The starting design is a 114-residue nanobody (VHH) against 4a-hydroxytetrahydrobiopterin dehydratase from an Armatimonadota bacterium. It lies across a mostly helical surface, using its framework as well as its CDRs. All structures and outcomes here are computed, and no affinity has been measured.

Target sequence: MMTCLSEDEATTRLQGLPGWRICEEGIRKTYAFRSFREAIEFTQAVAEIAEAYKHVPLIEIRRNEVTITFPPQGGCGISDLDIALATHMDLAQE

Starting nanobody: QVQLQESGGGLVQAGGSLRLSCAASGSDVSGKFMGWYRQAPGKQREFVAISDDESAVYAGSVKGRFTISRDNAKNTVYLQMNSLEPEDTAVYYCNVFLDLELYWGQGTQVTVSA

Here is the predicted structure of the unmutated complex.
């Protein structure tokens, strides 16, 4: 179900997703929270959504910050699923 | 461009049930990720359920009480809400992820009285 995006498509779509950046490891964003508990609650929401999309990111929790990375995989640098999950994760932080 | 229209909201007493519908027009949504979010007054919009034809995932607060389903022939997704509690009072929004964007309906009000 995964569709690879060109660099131009990915760049265009990420303009609508503040804080998401293209890097060597794929696309990445760090979310900051008021407390460790909030960071954990966000991570739980991420896990639920990732399972629904069958597309699991790399997750790093550093105290009150959560860094989400969607690495290149399946021959894709950036995929439509990366964008879908990034969109839902921004909603989950709200 | 896809358009989503929710219906089926209303006033119900605690313990009751409602079934929400979300009809899509303008594009075929078969196989796409569709879901439900809700927003209570003064709160952030929160995830309720997501489905992709094969599976469904639910927020912990509604698991076991709500069921998402769909009828692809009618281009429609449903949310069956059972054992409703006053805390379920919110505007419920349907969404679909299509063409790299998340599209939303206008929402339908659900009010659960004690």
């Amino acid at each position: 179900m995964m569709t690879c995006l060109s660099e131009d498509e990915a760049t265009t779509r990420l303009q609508g997703l503040p804080g998401w950046r293209i890097c060597e490891e794929g696309i990445r964003k760090t979310y900051a929270f008021r407390s460790f508990r909030e960071a954990i609650e966000f991570t739980q929401a991420v896990a639920e959504i990732a399972e629904a999309y069958k597309h699991v990111p790399l997750i790093e929790i550093r105290r009150n910050e959560v860094t989400i990375t969607f690495p290149p995989q399946g021959g894709c640098g950036i995929s439509d699923l990366d964008i879908a999950l990034a969109t839902h994760m921004d909603l989950a932080q709200e | 461009q896809v358009q989503l229209q929710e219906s089926g909201g209303g006033l119900v007493q605690a313990g009751g049930s409602l079934r929400l519908s979300c009809a899509a027009s303008g594009s075929d949504v078969s196989g796409k990720f569709m879901g439900w979010y809700r927003q209570a007054p003064g709160k952030q919009r929160e995830f309720v359920a997501i489905s992709d034809d094969e599976s469904a995932v639910y927020a912990g607060s509604v698991k076991g009480r709500f069921t998402i389903s769909r009828d692809n022939a009618k281009n429609t997704v449903y949310l069956q809400m059972n054992s409703l509690e006053p805390e379920d009072t919110a505007v419920y929004y349907c969404n679909v992820f299509l063409d790299l964007e998340l599209y939303w309906g206008q929402g339908t009000q659900v009010t659960v009285s004690a």

Numbering is sequential along each chain, with no antibody scheme applied. The binder's F33 in CDR1 and I50 and V57 in CDR2 cover the target's A52 and Y53, while its D52 and E54 form salt bridges with target K54. CDR3 reaches the target's L5, R13 and the helix from D80 to H88. In the framework, Y37 hydrogen-bonds to target H88, Y37 and W104 lean on target L91, and Q44 meets target E94. Each step modifies the best design so far, and replacements always refer to the binder.

Step 1 is I50Y+V57S, in CDR2. I50 rests against the target's A52 and Y53, and V57 against A52. Carrying the pair, the binder is predicted to be much weaker than the starting design. It has no reliable placement on the target, so its contacts cannot be read. A bulkier residue and a smaller, polar one arrive together, and their effects cannot be separated here.

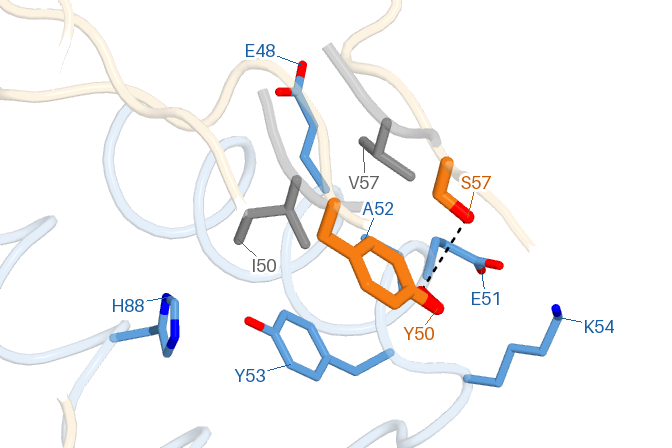
I50Y+V57S near target A52 and Y53, with old side chains in gray, new ones in orange and target residues in blue. Each close-up shows one of several predicted models, with close polar atoms joined by dashes; the text goes by what most predictions agree on, which may be fewer bonds.

Step 2, D52S+F97V+L102F, changes the binder's D52, which pairs with target K54, and two CDR3 residues: F97 lies on target I83 and A84, and L102 on T87 and H88. The combination sharply reduces predicted binding, and the docking becomes uncertain. The lost charge, the smaller side chain at 97 or the larger one at 102 could each be responsible.

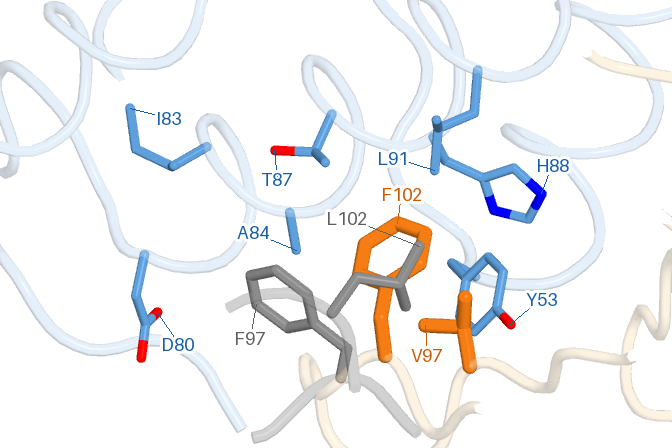
L102F and F97V beside target I83, A84, T87 and H88.

Step 3 tries K32E+E54G+F97W. K32 in CDR1 has no lasting contact, the binder's E54 bridges to target K54, and F97 covers target I83 and A84. In predicted binding, the advantage goes to the starting design. The variant has no dependable pose. Losing the acid or enlarging the ring may hurt, but no replacement is isolated.

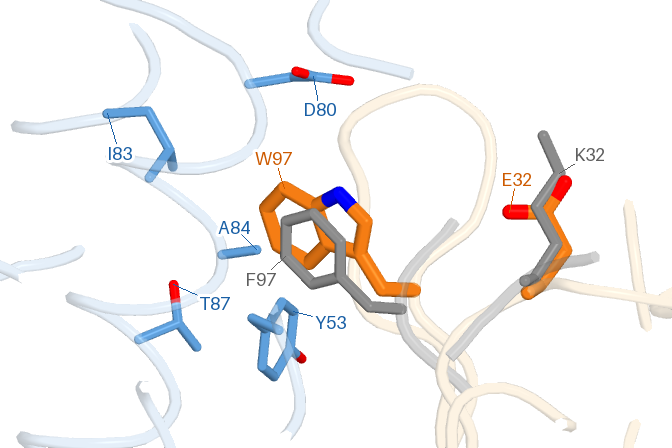
F97W and K32E, shown with target Y53, D80, I83 and A84.

Step 4 makes I50Y alone, replacing the isoleucine that touches target A52 and Y53. The modelled complex appears far less stable than the starting one, and its arrangement is unresolved. Tyrosine probably fits poorly among the neighbors it has in this design, which could be enough to account for step 1.

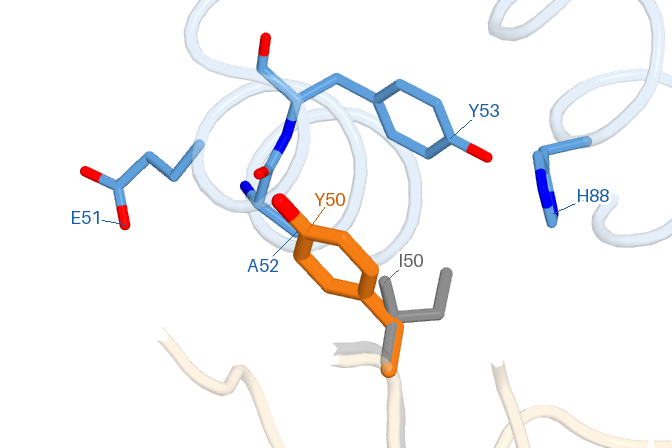
I50Y laid onto the earlier design's pose, near target A52 and Y53.

Step 5, E54L, puts a hydrophobic residue in place of the CDR2 glutamate paired with target K54. The binder is predicted to be weaker than the starting design, and no trustworthy pose emerges. Leucine cannot form the salt bridge, and neither can the glycine of step 3, so the acid seems useful in this version of the interface.

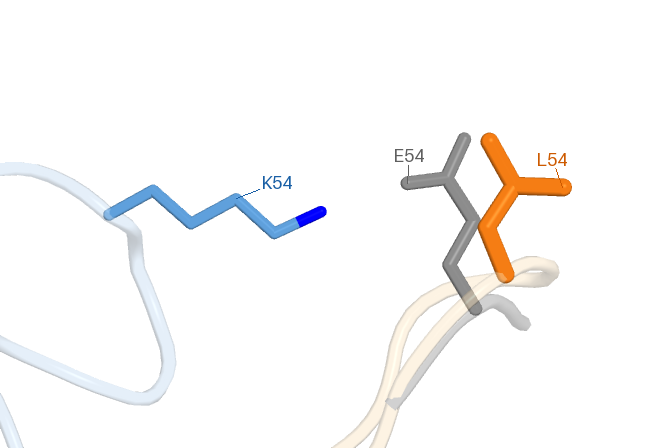
E54L next to the target's K54.

Step 6 is Y58V, at a CDR2 tyrosine that only grazes target E48. The replacement boosts predicted binding and is carried forward. V58 has no steady contact of its own, but framework F47 now lies against target I49, and the backbone of binder G60 hydrogen-bonds to target E48. Removing the large ring may let this stretch settle closer to the helix.

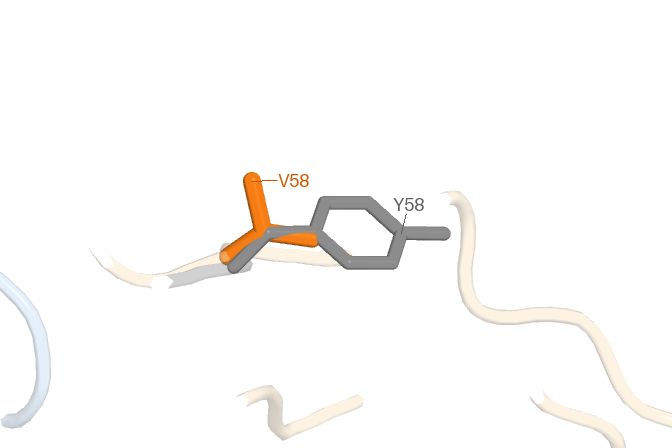
Y58V, with no target residue close enough to be drawn.

Step 7 combines A59R+L102Y. A59 in CDR2 brushes target E48, and L102 sits on target T87 and H88. Predicted binding favors the best design so far by a wide margin, and the variant cannot be placed with confidence. As in step 2, an aromatic ring at 102 may be too bulky, though the long arginine could also be the cause.

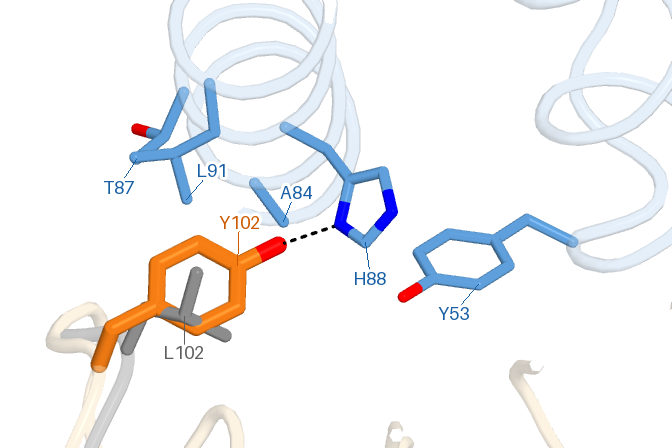
L102Y beside target T87, H88 and L91.

Step 8, L100Q, changes the CDR3 leucine that nestles against the target's L5, R13 and D80. The predicted complex looks much less stable than that of the best design so far and has no well-defined pose. Although R13 and D80 are charged, the leucine probably relies on their carbon stems and on L5, a surface poorly suited to a polar amide.

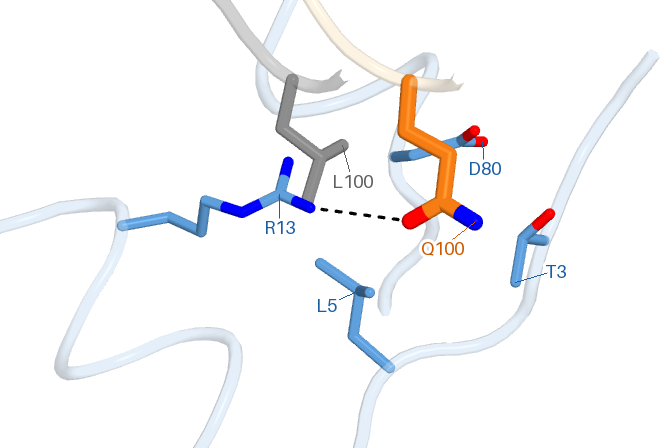
L100Q among target T3, L5, R13 and D80.

Step 9 is F33W+L100V. F33 in CDR1 touches target Y53, and L100 occupies the site by target L5, R13 and D80. With both, the binder is expected to be far weaker than the best design so far. Its position is uncertain. Valine may be too short for the site, or tryptophan too large beside target Y53.

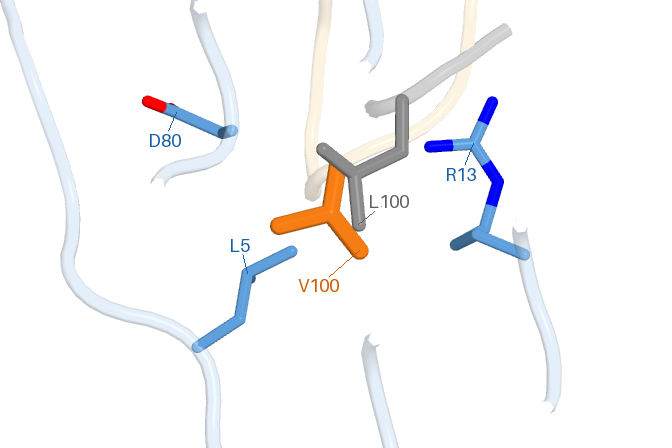
L100V with target L5, R13 and D80.

Step 10 makes A56P+V58Y+F97W. Neither A56 nor V58 in CDR2 keeps a contact, while F97 lies over target I83 and A84. Together these greatly reduce predicted binding and leave no credible pose. There are several possible causes: proline constrains the loop, tyrosine undoes step 6, and tryptophan may crowd the target helix.

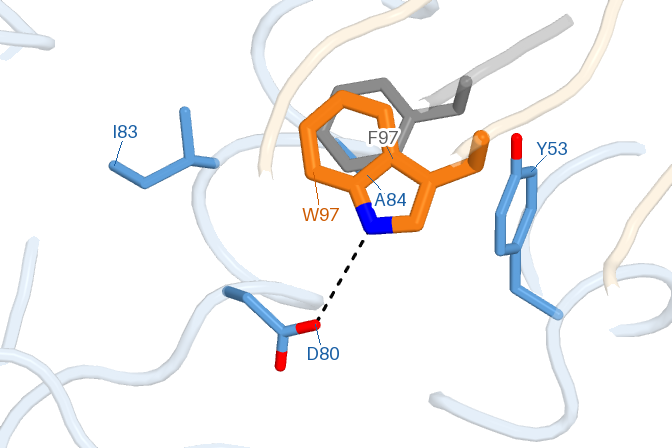
F97W near target Y53, D80, I83 and A84.

Step 11 tries S55Y+F97I. S55 in CDR2 lightly touches target A52 and K54, and F97 meets target I83 and A84. In the prediction, the best design so far holds a large advantage, and the variant's docking is unclear. Isoleucine may cover the helix less well than a flat ring, but the added tyrosine prevents a firm attribution.

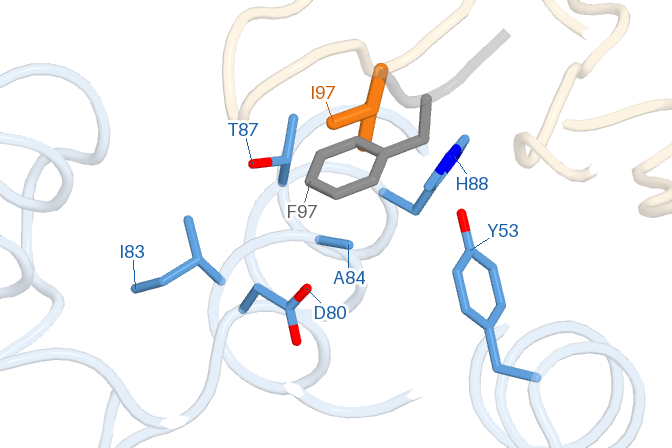
F97I with target D80, I83, A84 and T87.

Step 12 is G31N+E101Q. G31 in CDR1 makes no regular contact, and E101 in CDR3 forms a salt bridge with target R13. The computed complex appears more stable than that of the best design so far, and both replacements are kept. Neither N31 nor Q101 holds a contact with the target, so the contacts do not explain the gain. The bridge to R13 seems dispensable.

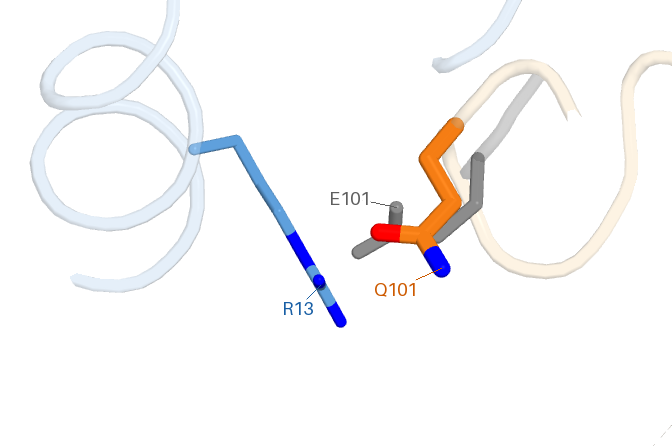
E101Q near the target's R13.

Step 13 makes F33M+I50Y+V57S. F33 touches target Y53, I50 touches A52 and Y53, and V57 touches A52. Carrying all three, the binder is predicted to be stronger than the best design so far, which it replaces. M33 contacts target Y53 and also reaches L81 and A84. Y50 and S57 keep their predecessors' partners, framework F47 gains target A52, and the binder's E54 loses its bridge to target K54.

The same I50Y+V57S pair does badly in step 1. Flexible methionine may leave room for the tyrosine where phenylalanine does not. However, the design has also acquired Y58V and G31N+E101Q since then, so F33M cannot take sole credit.

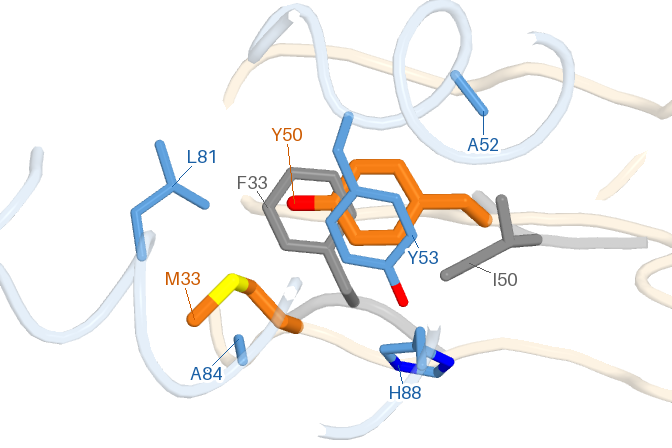
F33M and I50Y around target A52, Y53, L81 and A84.

Step 14 is S57N+A59F+L100P. S57 lies against target A52, A59 now rests on target E48, and L100 meets target L5, R13 and D80. Predicted binding drops steeply, with no reliable pose. Proline gives up leucine's reach and restricts the CDR3 backbone, a plausible cause given steps 8 and 9, although the larger CDR2 residues may contribute.

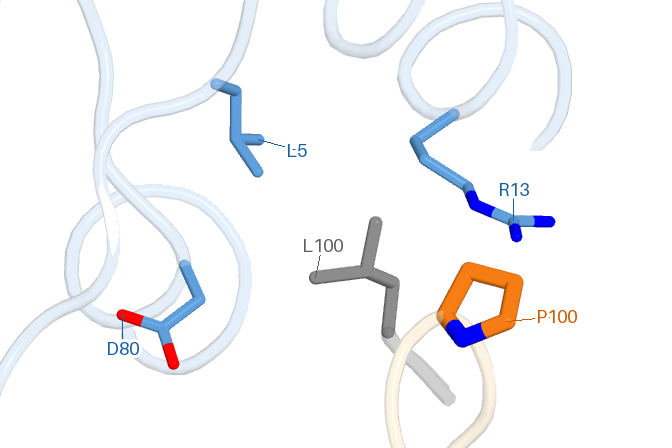
L100P laid onto the earlier design's pose, by target L5, R13 and D80.

Step 15 makes F97I alone, at the ring covering target I83 and A84. The prediction strongly favors the best design so far, and the variant finds no settled position. Hydrophobicity alone appears insufficient here. Variants with valine or tryptophan also fare poorly, albeit alongside other changes, which suggests that phenylalanine's size and flat shape both matter.

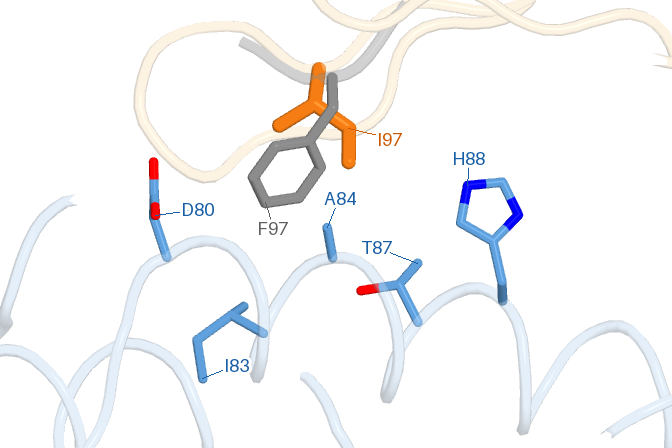
F97I laid onto the earlier design's pose, over target I83 and A84.

Step 16, A59N, changes the CDR2 alanine resting on target E48. The modelled complex appears about as stable as that of the best design so far, so the alanine stays. N59 touches the same glutamate and gains no new partner. The position seems to tolerate a modest polar side chain without benefiting from it.

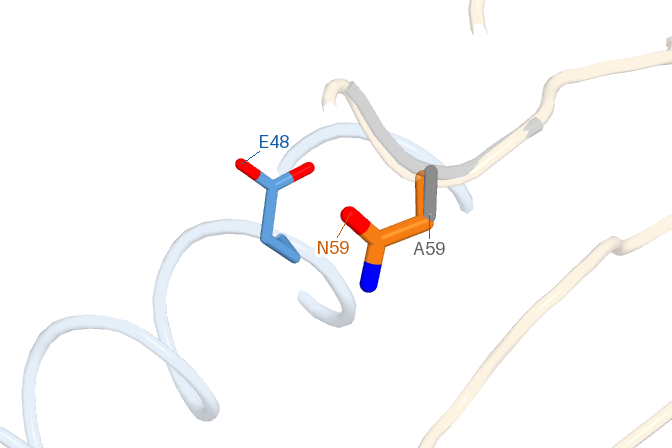
A59N against the target's E48.

Step 17 is S55R, at a CDR2 serine that just skims target K54. The binder is predicted to bind about as well as the best design so far, and the serine is retained. R55 lies more fully against the lysine, but repulsion between their like charges may offset the added contact.

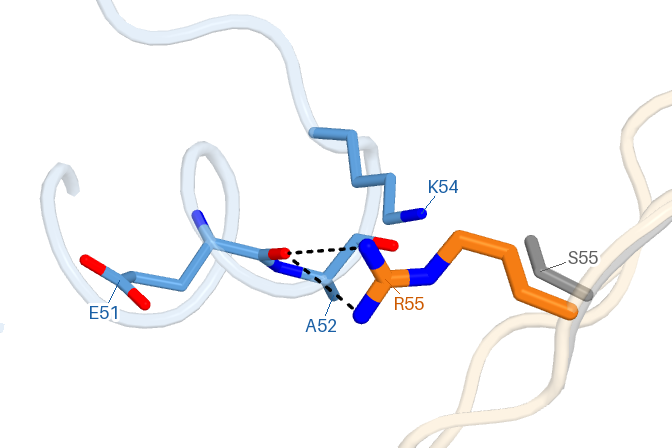
S55R near target E51, A52 and K54.

The best design overall comes from step 13 and carries G31N+F33M+I50Y+V57S+Y58V+E101Q. Its interface is modelled with confidence, and its predicted binding is far better than that of the start.

Final nanobody: QVQLQESGGGLVQAGGSLRLSCAASGSDVSNKMMGWYRQAPGKQREFVAYSDDESASVAGSVKGRFTISRDNAKNTVYLQMNSLEPEDTAVYYCNVFLDLQLYWGQGTQVTVSA

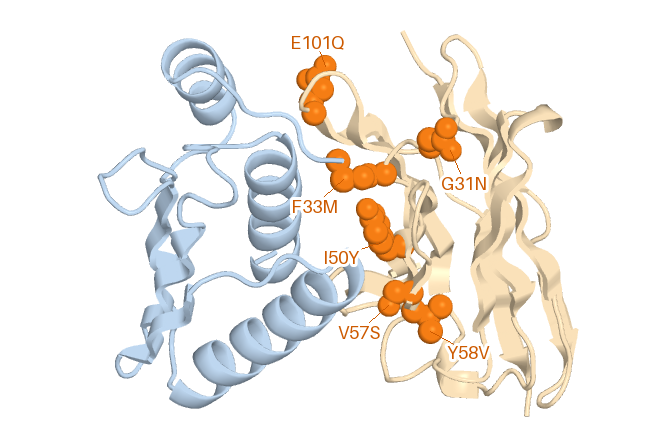
The whole final complex, with the target pale blue, the binder pale orange and side chains that differ from the start as orange spheres.

The predictions favor a binder that covers this target's helices with closely fitted, largely hydrophobic side chains. In CDR3 they favor phenylalanine at 97 over target I83 and A84, and leucine at 100 against target L5, R13 and D80. Single replacements support both choices. Leucine at 102 against target T87 and H88 also looks preferable to an aromatic ring, though that evidence comes only from combinations.

Around target A52 and Y53, the favored set is a flexible M33, an aromatic Y50 and a small S57, taken together. A compact valine at 58 appears to help the binder's F47 and G60 backbone reach target I49 and E48. The framework completes the interface, with Y37 on target H88, Y37 and W104 on L91, and Q44 and R45 at E94, where R45 forms a salt bridge. These framework positions are never varied.

The starting salt bridges to target R13 and K54 are absent from the final interface, although the binder's E54 seems to help the starting design. Binder positions 55 and 59 accept arginine and asparagine respectively, with no predicted gain. The predictions argue against a branched aliphatic residue at 97, a polar or shortened one at 100, restoring tyrosine at 58, and introducing tyrosine at 50 without the accompanying changes.